The target is an esterase from Alphaproteobacteria.

Target sequence: MMKNCISQKIIKLGQDVIKDFFLTLRNKLGLAPRPVLNSVPVLIDFTEKQSAYVSQVTLFGYIKTRAGTSWPKLFEDDTYLISLRTARSHFFAACVADLSIFIAARMFTGARLSADQAVRLAVHIAESVLLNHQQDDIDPSAFVDIVHRTRQRAEVMAWEEAATTALAFASSAEAFMKWAPVTDEFKALDEEIMRNSLHLRWIGIRRDIKETLNVEQLLPDLAALAAPSDRSGNSGA

Starting nanobody, numbered sequentially along the chain: QLQLVESGGGLVQAGGSMRLSCAASRNIGSSPMGWHRQAPGKQRELVAKIFNKNINYADSVKGRFTISRDNTKNTVYLQMNSLKVEDTAVYYCAARLILSDSIYWGQGTQVTVSS

All structures and binding outcomes here are computed predictions, not measurements.

## Step 1: G29→A/Y104→R

Binder G29, in CDR1, grazes target A224, and Y104, in CDR3, grazes target A227. The double mutant outperforms the start in silico and becomes the current lead. A29 brushes target P41, R104 has no lasting contact, and binder S30 gains a hydrogen bond to target D221. Alanine may steady the loop, but neither mutation can be credited alone.

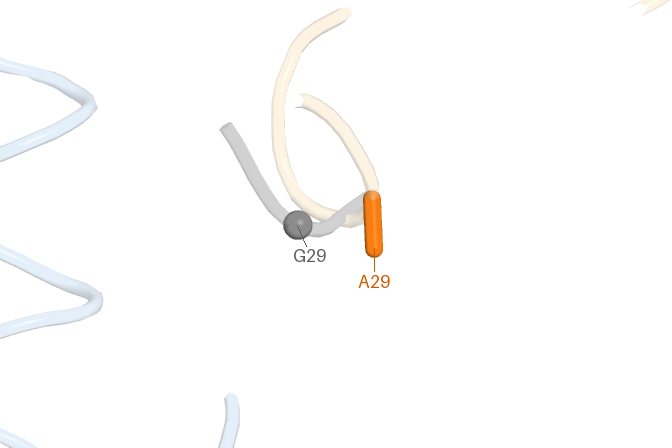
G29→A, with the old binder overlaid on the new pose, the old residue gray and the new orange; target residues, blue in close-ups, are too distant to appear. In every panel, a dashed line is a polar contact in that particular model; some don't hold up in repeat predictions, and the text doesn't count them.

## Step 2: K49→F

K49, in CDR2, makes no persistent contact with the target. Phenylalanine is predicted to destabilize the complex severely and is dropped. The variant has no reliable binding pose, so contacts cannot explain the loss; the ring may disturb the nanobody's own packing.

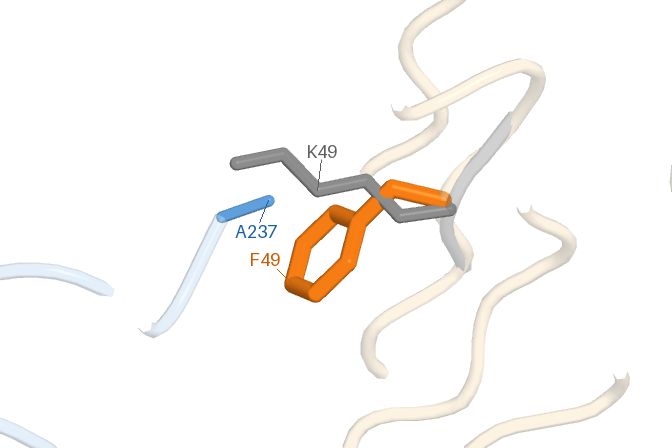
K49→F overlaid on the earlier pose, with target A237.

## Step 3: S31→N

In CDR1, S31 lightly touches target A224 and L225. The modelled interaction gets stronger with asparagine, which joins the current lead. N31 hydrogen-bonds to the backbone of target A224, probably thanks to its longer reach. That apparently outweighs the lost packing between binder N54 and target L131.

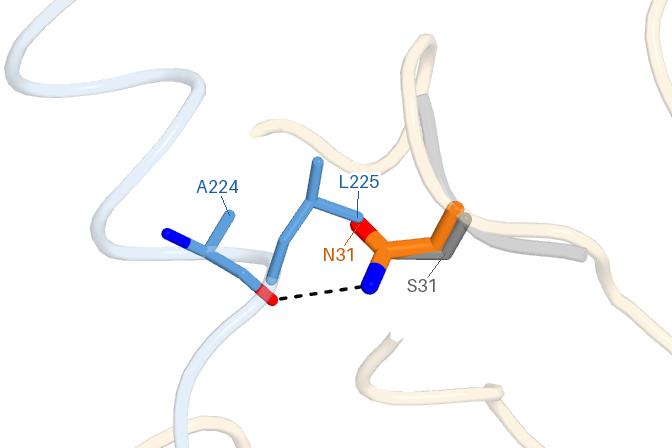
S31→N beside target A224 and L225.

## Step 4: R26→L/L97→Y

R26, in CDR1, skims target A223 and A224, while L97, in CDR3, rests against target L225, A226 and A227. The pair performs about like the current lead in silico and is not kept. L26 has no steady contact, whereas Y97 extends its packing to target A224 and P228, and binder N54 and S100 also gain contacts. The extra surface may add little, or the two mutations may offset each other.

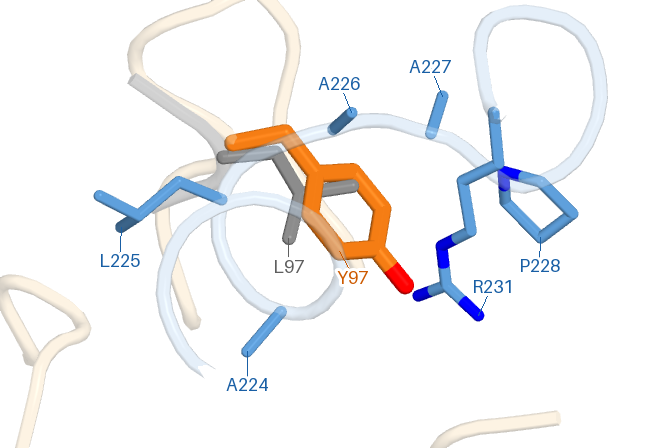
L97→Y with target A224 through P228 and R231.

## Step 5: L99→E

L99, in CDR3, nestles among target Q117, L121, L222, L225 and A226, and its backbone hydrogen-bonds to target R120 and L225. Glutamate is expected to hurt greatly, so leucine stays. No dependable pose emerges, plausibly because burying a charge in this largely hydrophobic pocket is costly.

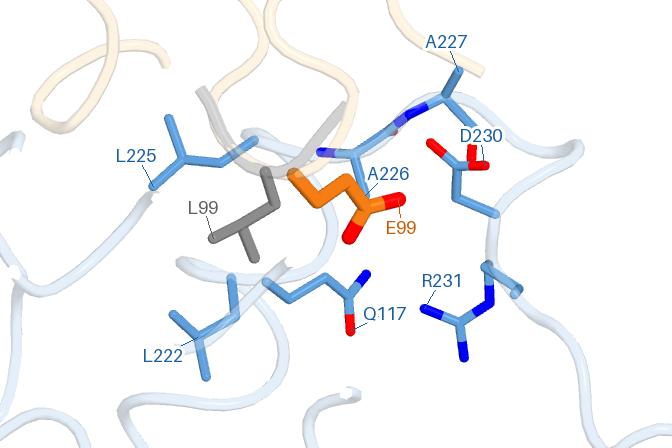
L99→E overlaid on the earlier pose, near target Q117, L222, L225 and A226.

## Step 6: L99→Q/S100→F

L99 fills that pocket, while its neighbor S100 lies against target D230 and hydrogen-bonds to it and to the target A227 backbone. The variant underperforms badly in silico and is discarded. It cannot be placed on the target with confidence. A polar amide in the pocket, the loss of serine's hydroxyl, or both could be responsible.

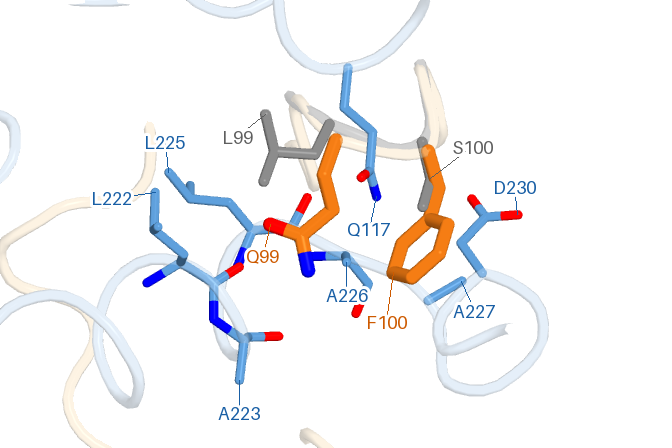
L99→Q/S100→F overlaid on the earlier pose, near target Q117, L222, L225, A227 and D230.

## Step 7: I98→Y

I98, in CDR3, sits against target H124 and L225 and shares a backbone hydrogen bond with the latter. With tyrosine the modelled interaction gets far weaker, and the current lead stands. The new pose is too uncertain to read contacts from, but the site may be too closely shaped around isoleucine to accept a large ring.

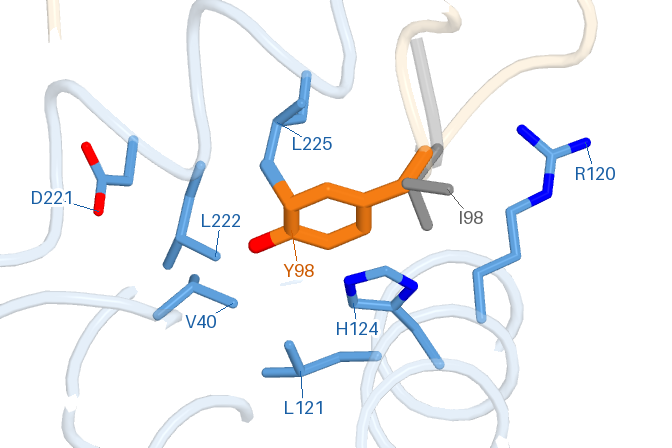
I98→Y among target residues including R120, L121, H124 and L225.

## Step 8: F51→I

The ring of F51, in CDR2, contacts target I44 and H124. Isoleucine is predicted to stabilize the complex and is carried forward. I51 and binder N54 now lean on target L131, binder P32 meets target H124, and binder N52 meets target I44, although binder S30 leaves target P41. A smaller hydrophobic side chain seems to let its neighbors settle closer to the target's helices.

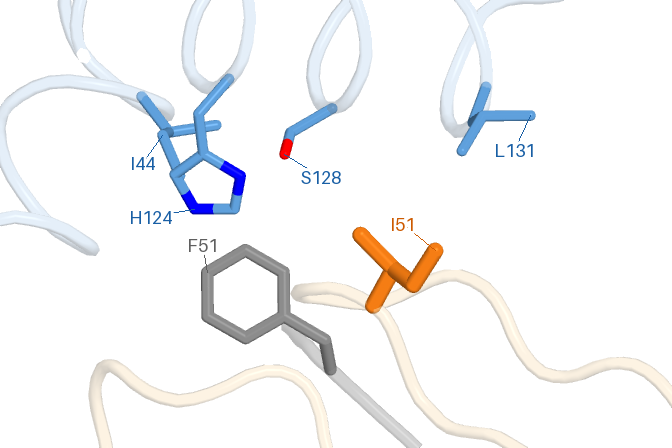
F51→I with target I44, H124, S128 and L131.

## Step 9: R96→E

R96, in CDR3, only brushes target L225. Reversing its charge leaves the modelled interaction essentially unchanged, and arginine is retained. E96 makes the same glancing contact, suggesting that charge here matters little to the interface.

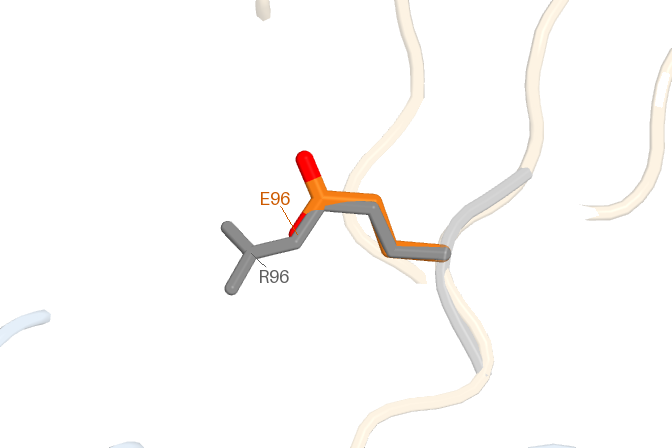
R96→E, with no target residue near enough to draw.

## Step 10: I98→L

In the current lead, I98 contacts target R120, H124 and L225. Its isomer leucine is predicted to destabilize the complex sharply and is rejected. L98 keeps the backbone bond and the packing with target H124 and L225, but not R120. Binder I51 also loses target L131, and binder L99 loses target L121. Together with the tyrosine result, this suggests that isoleucine's shape, branched close to the backbone, helps seat the wider interface.

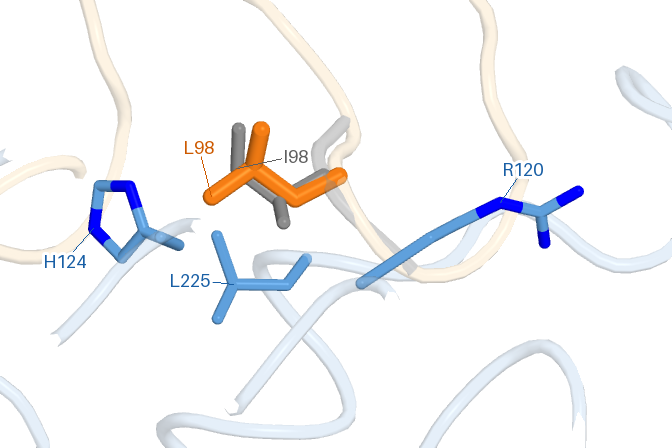
I98→L against target R120, H124 and L225.

## Step 11: K53→T/S100→N

K53, in CDR2, lies against target N132, and S100 hydrogen-bonds to target A227 and D230. Together the mutations are expected to hurt, so neither is adopted. T53 forms a hydrogen bond to target N132. N100 keeps the A227 bond and presses against target A226 and A227, but lacks the D230 bond, while binder L99 slips from target L121. These CDR3 losses may be the cause, though the two mutations are not separated.

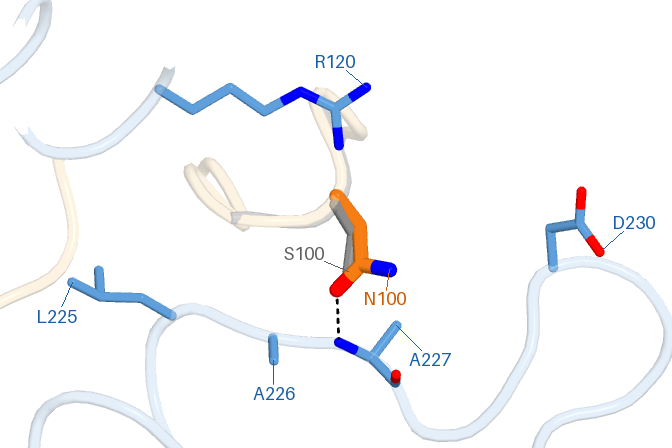
S100→N with target R120, L225, A226, A227 and D230.

## Step 12: L99→M

Binder L99 occupies the pocket lined by target L121, L222 and L225. Methionine underperforms in silico, leaving the current lead in place. M99 keeps leucine's contacts and also reaches target L113, while binder S100 gains packing with target A226 but loses its bond to target D230. The longer, more flexible chain probably suits the pocket's chemistry but positions the loop less well.

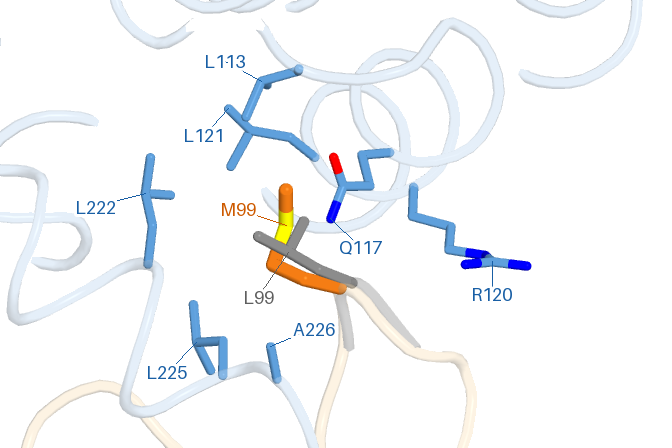
L99→M among target residues including L113, L121, L222 and L225.

## Step 13: N31→L

N31, in CDR1, hydrogen-bonds to the target A224 backbone. The modelled interaction weakens with leucine, so asparagine remains. L31 rests on target L225, which binder S30 no longer packs against, and binder S100 picks up target A226. Since both serine and leucine lack the A224 bond and trail asparagine, that bond is the likely advantage.

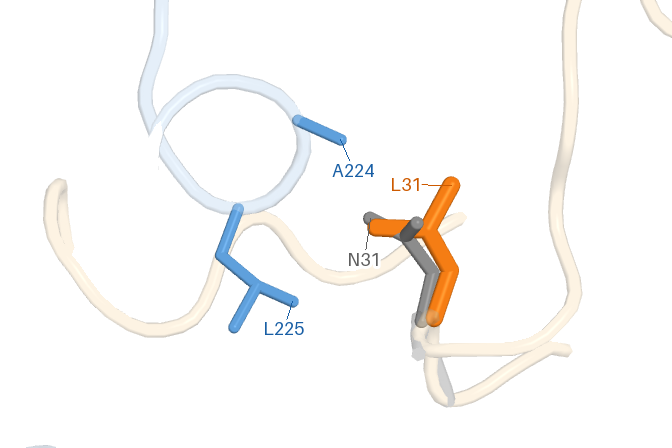
N31→L beside target A224 and L225.

## Step 14: R26→M/N52→I

R26 leans on target A224, while N52, in CDR2, touches target I44 and hydrogen-bonds to target N132. This pair is predicted to destabilize the complex and is set aside. M26 contacts target A223 and A224, binder S30 gains target V40, and I52 keeps target I44 but loses the N132 bond. That loss may outweigh the added packing, although either mutation could contribute.

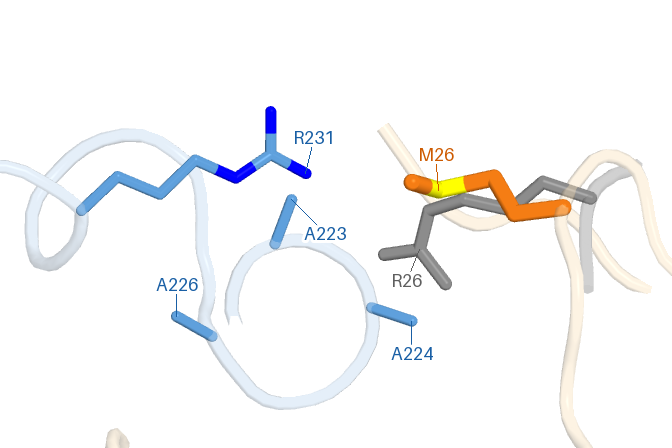
R26→M with target A223, A224, A226 and R231.

## Step 15: S100→R

Binder S100 links the target A227 backbone and D230 through hydrogen bonds. Arginine is expected to hurt and is not retained. R100 instead bonds to the target A226 backbone and lies along A226 and P228, with no salt bridge to D230. Binder R26 loses target A224, and binder L97 loses target L225 and A226, suggesting that the bulk displaces nearby loops.

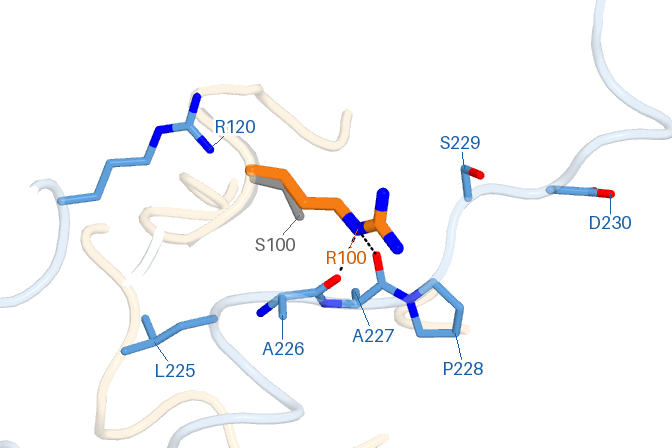
S100→R with target R120 and L225 through D230.

## The resulting design

The best design carries G29→A/S31→N/F51→I/Y104→R. It far outperforms the start in silico, and its interface is predicted with confidence.

Final sequence: QLQLVESGGGLVQAGGSMRLSCAASRNIASNPMGWHRQAPGKQRELVAKIINKNINYADSVKGRFTISRDNTKNTVYLQMNSLKVEDTAVYYCAARLILSDSIRWGQGTQVTVSS

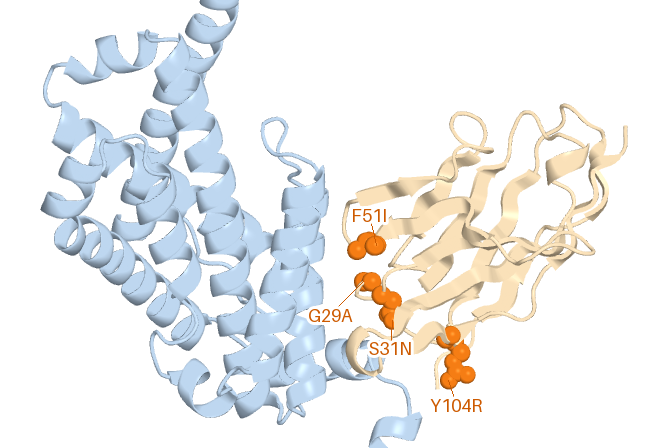
The final complex, with the target pale blue, the binder pale orange and the mutated side chains as orange spheres.

## What this target wants

The predictions favor a precisely shaped hydrophobic anchor in CDR3: isoleucine at 98 against target R120, H124 and L225, and leucine at 99 among target L121, L222 and L225, both bonded to the L225 backbone. In CDR2, they prefer isoleucine to phenylalanine at 51, facing target L131.

Around this core they favor small polar residues: binder N31 bonding to target A224, S100 to target A227 and D230, and, less certainly, N52 to target N132. Binder A29 and R104 are supported only as a pair, and position 96 tolerates a charge reversal.

They disfavor charge at 99, bulk at 100, phenylalanine at 49, tyrosine at 98, and even the conservative swaps I98→L and L99→M. Extra packing does not appear to repay the loss of a well-placed hydrogen bond.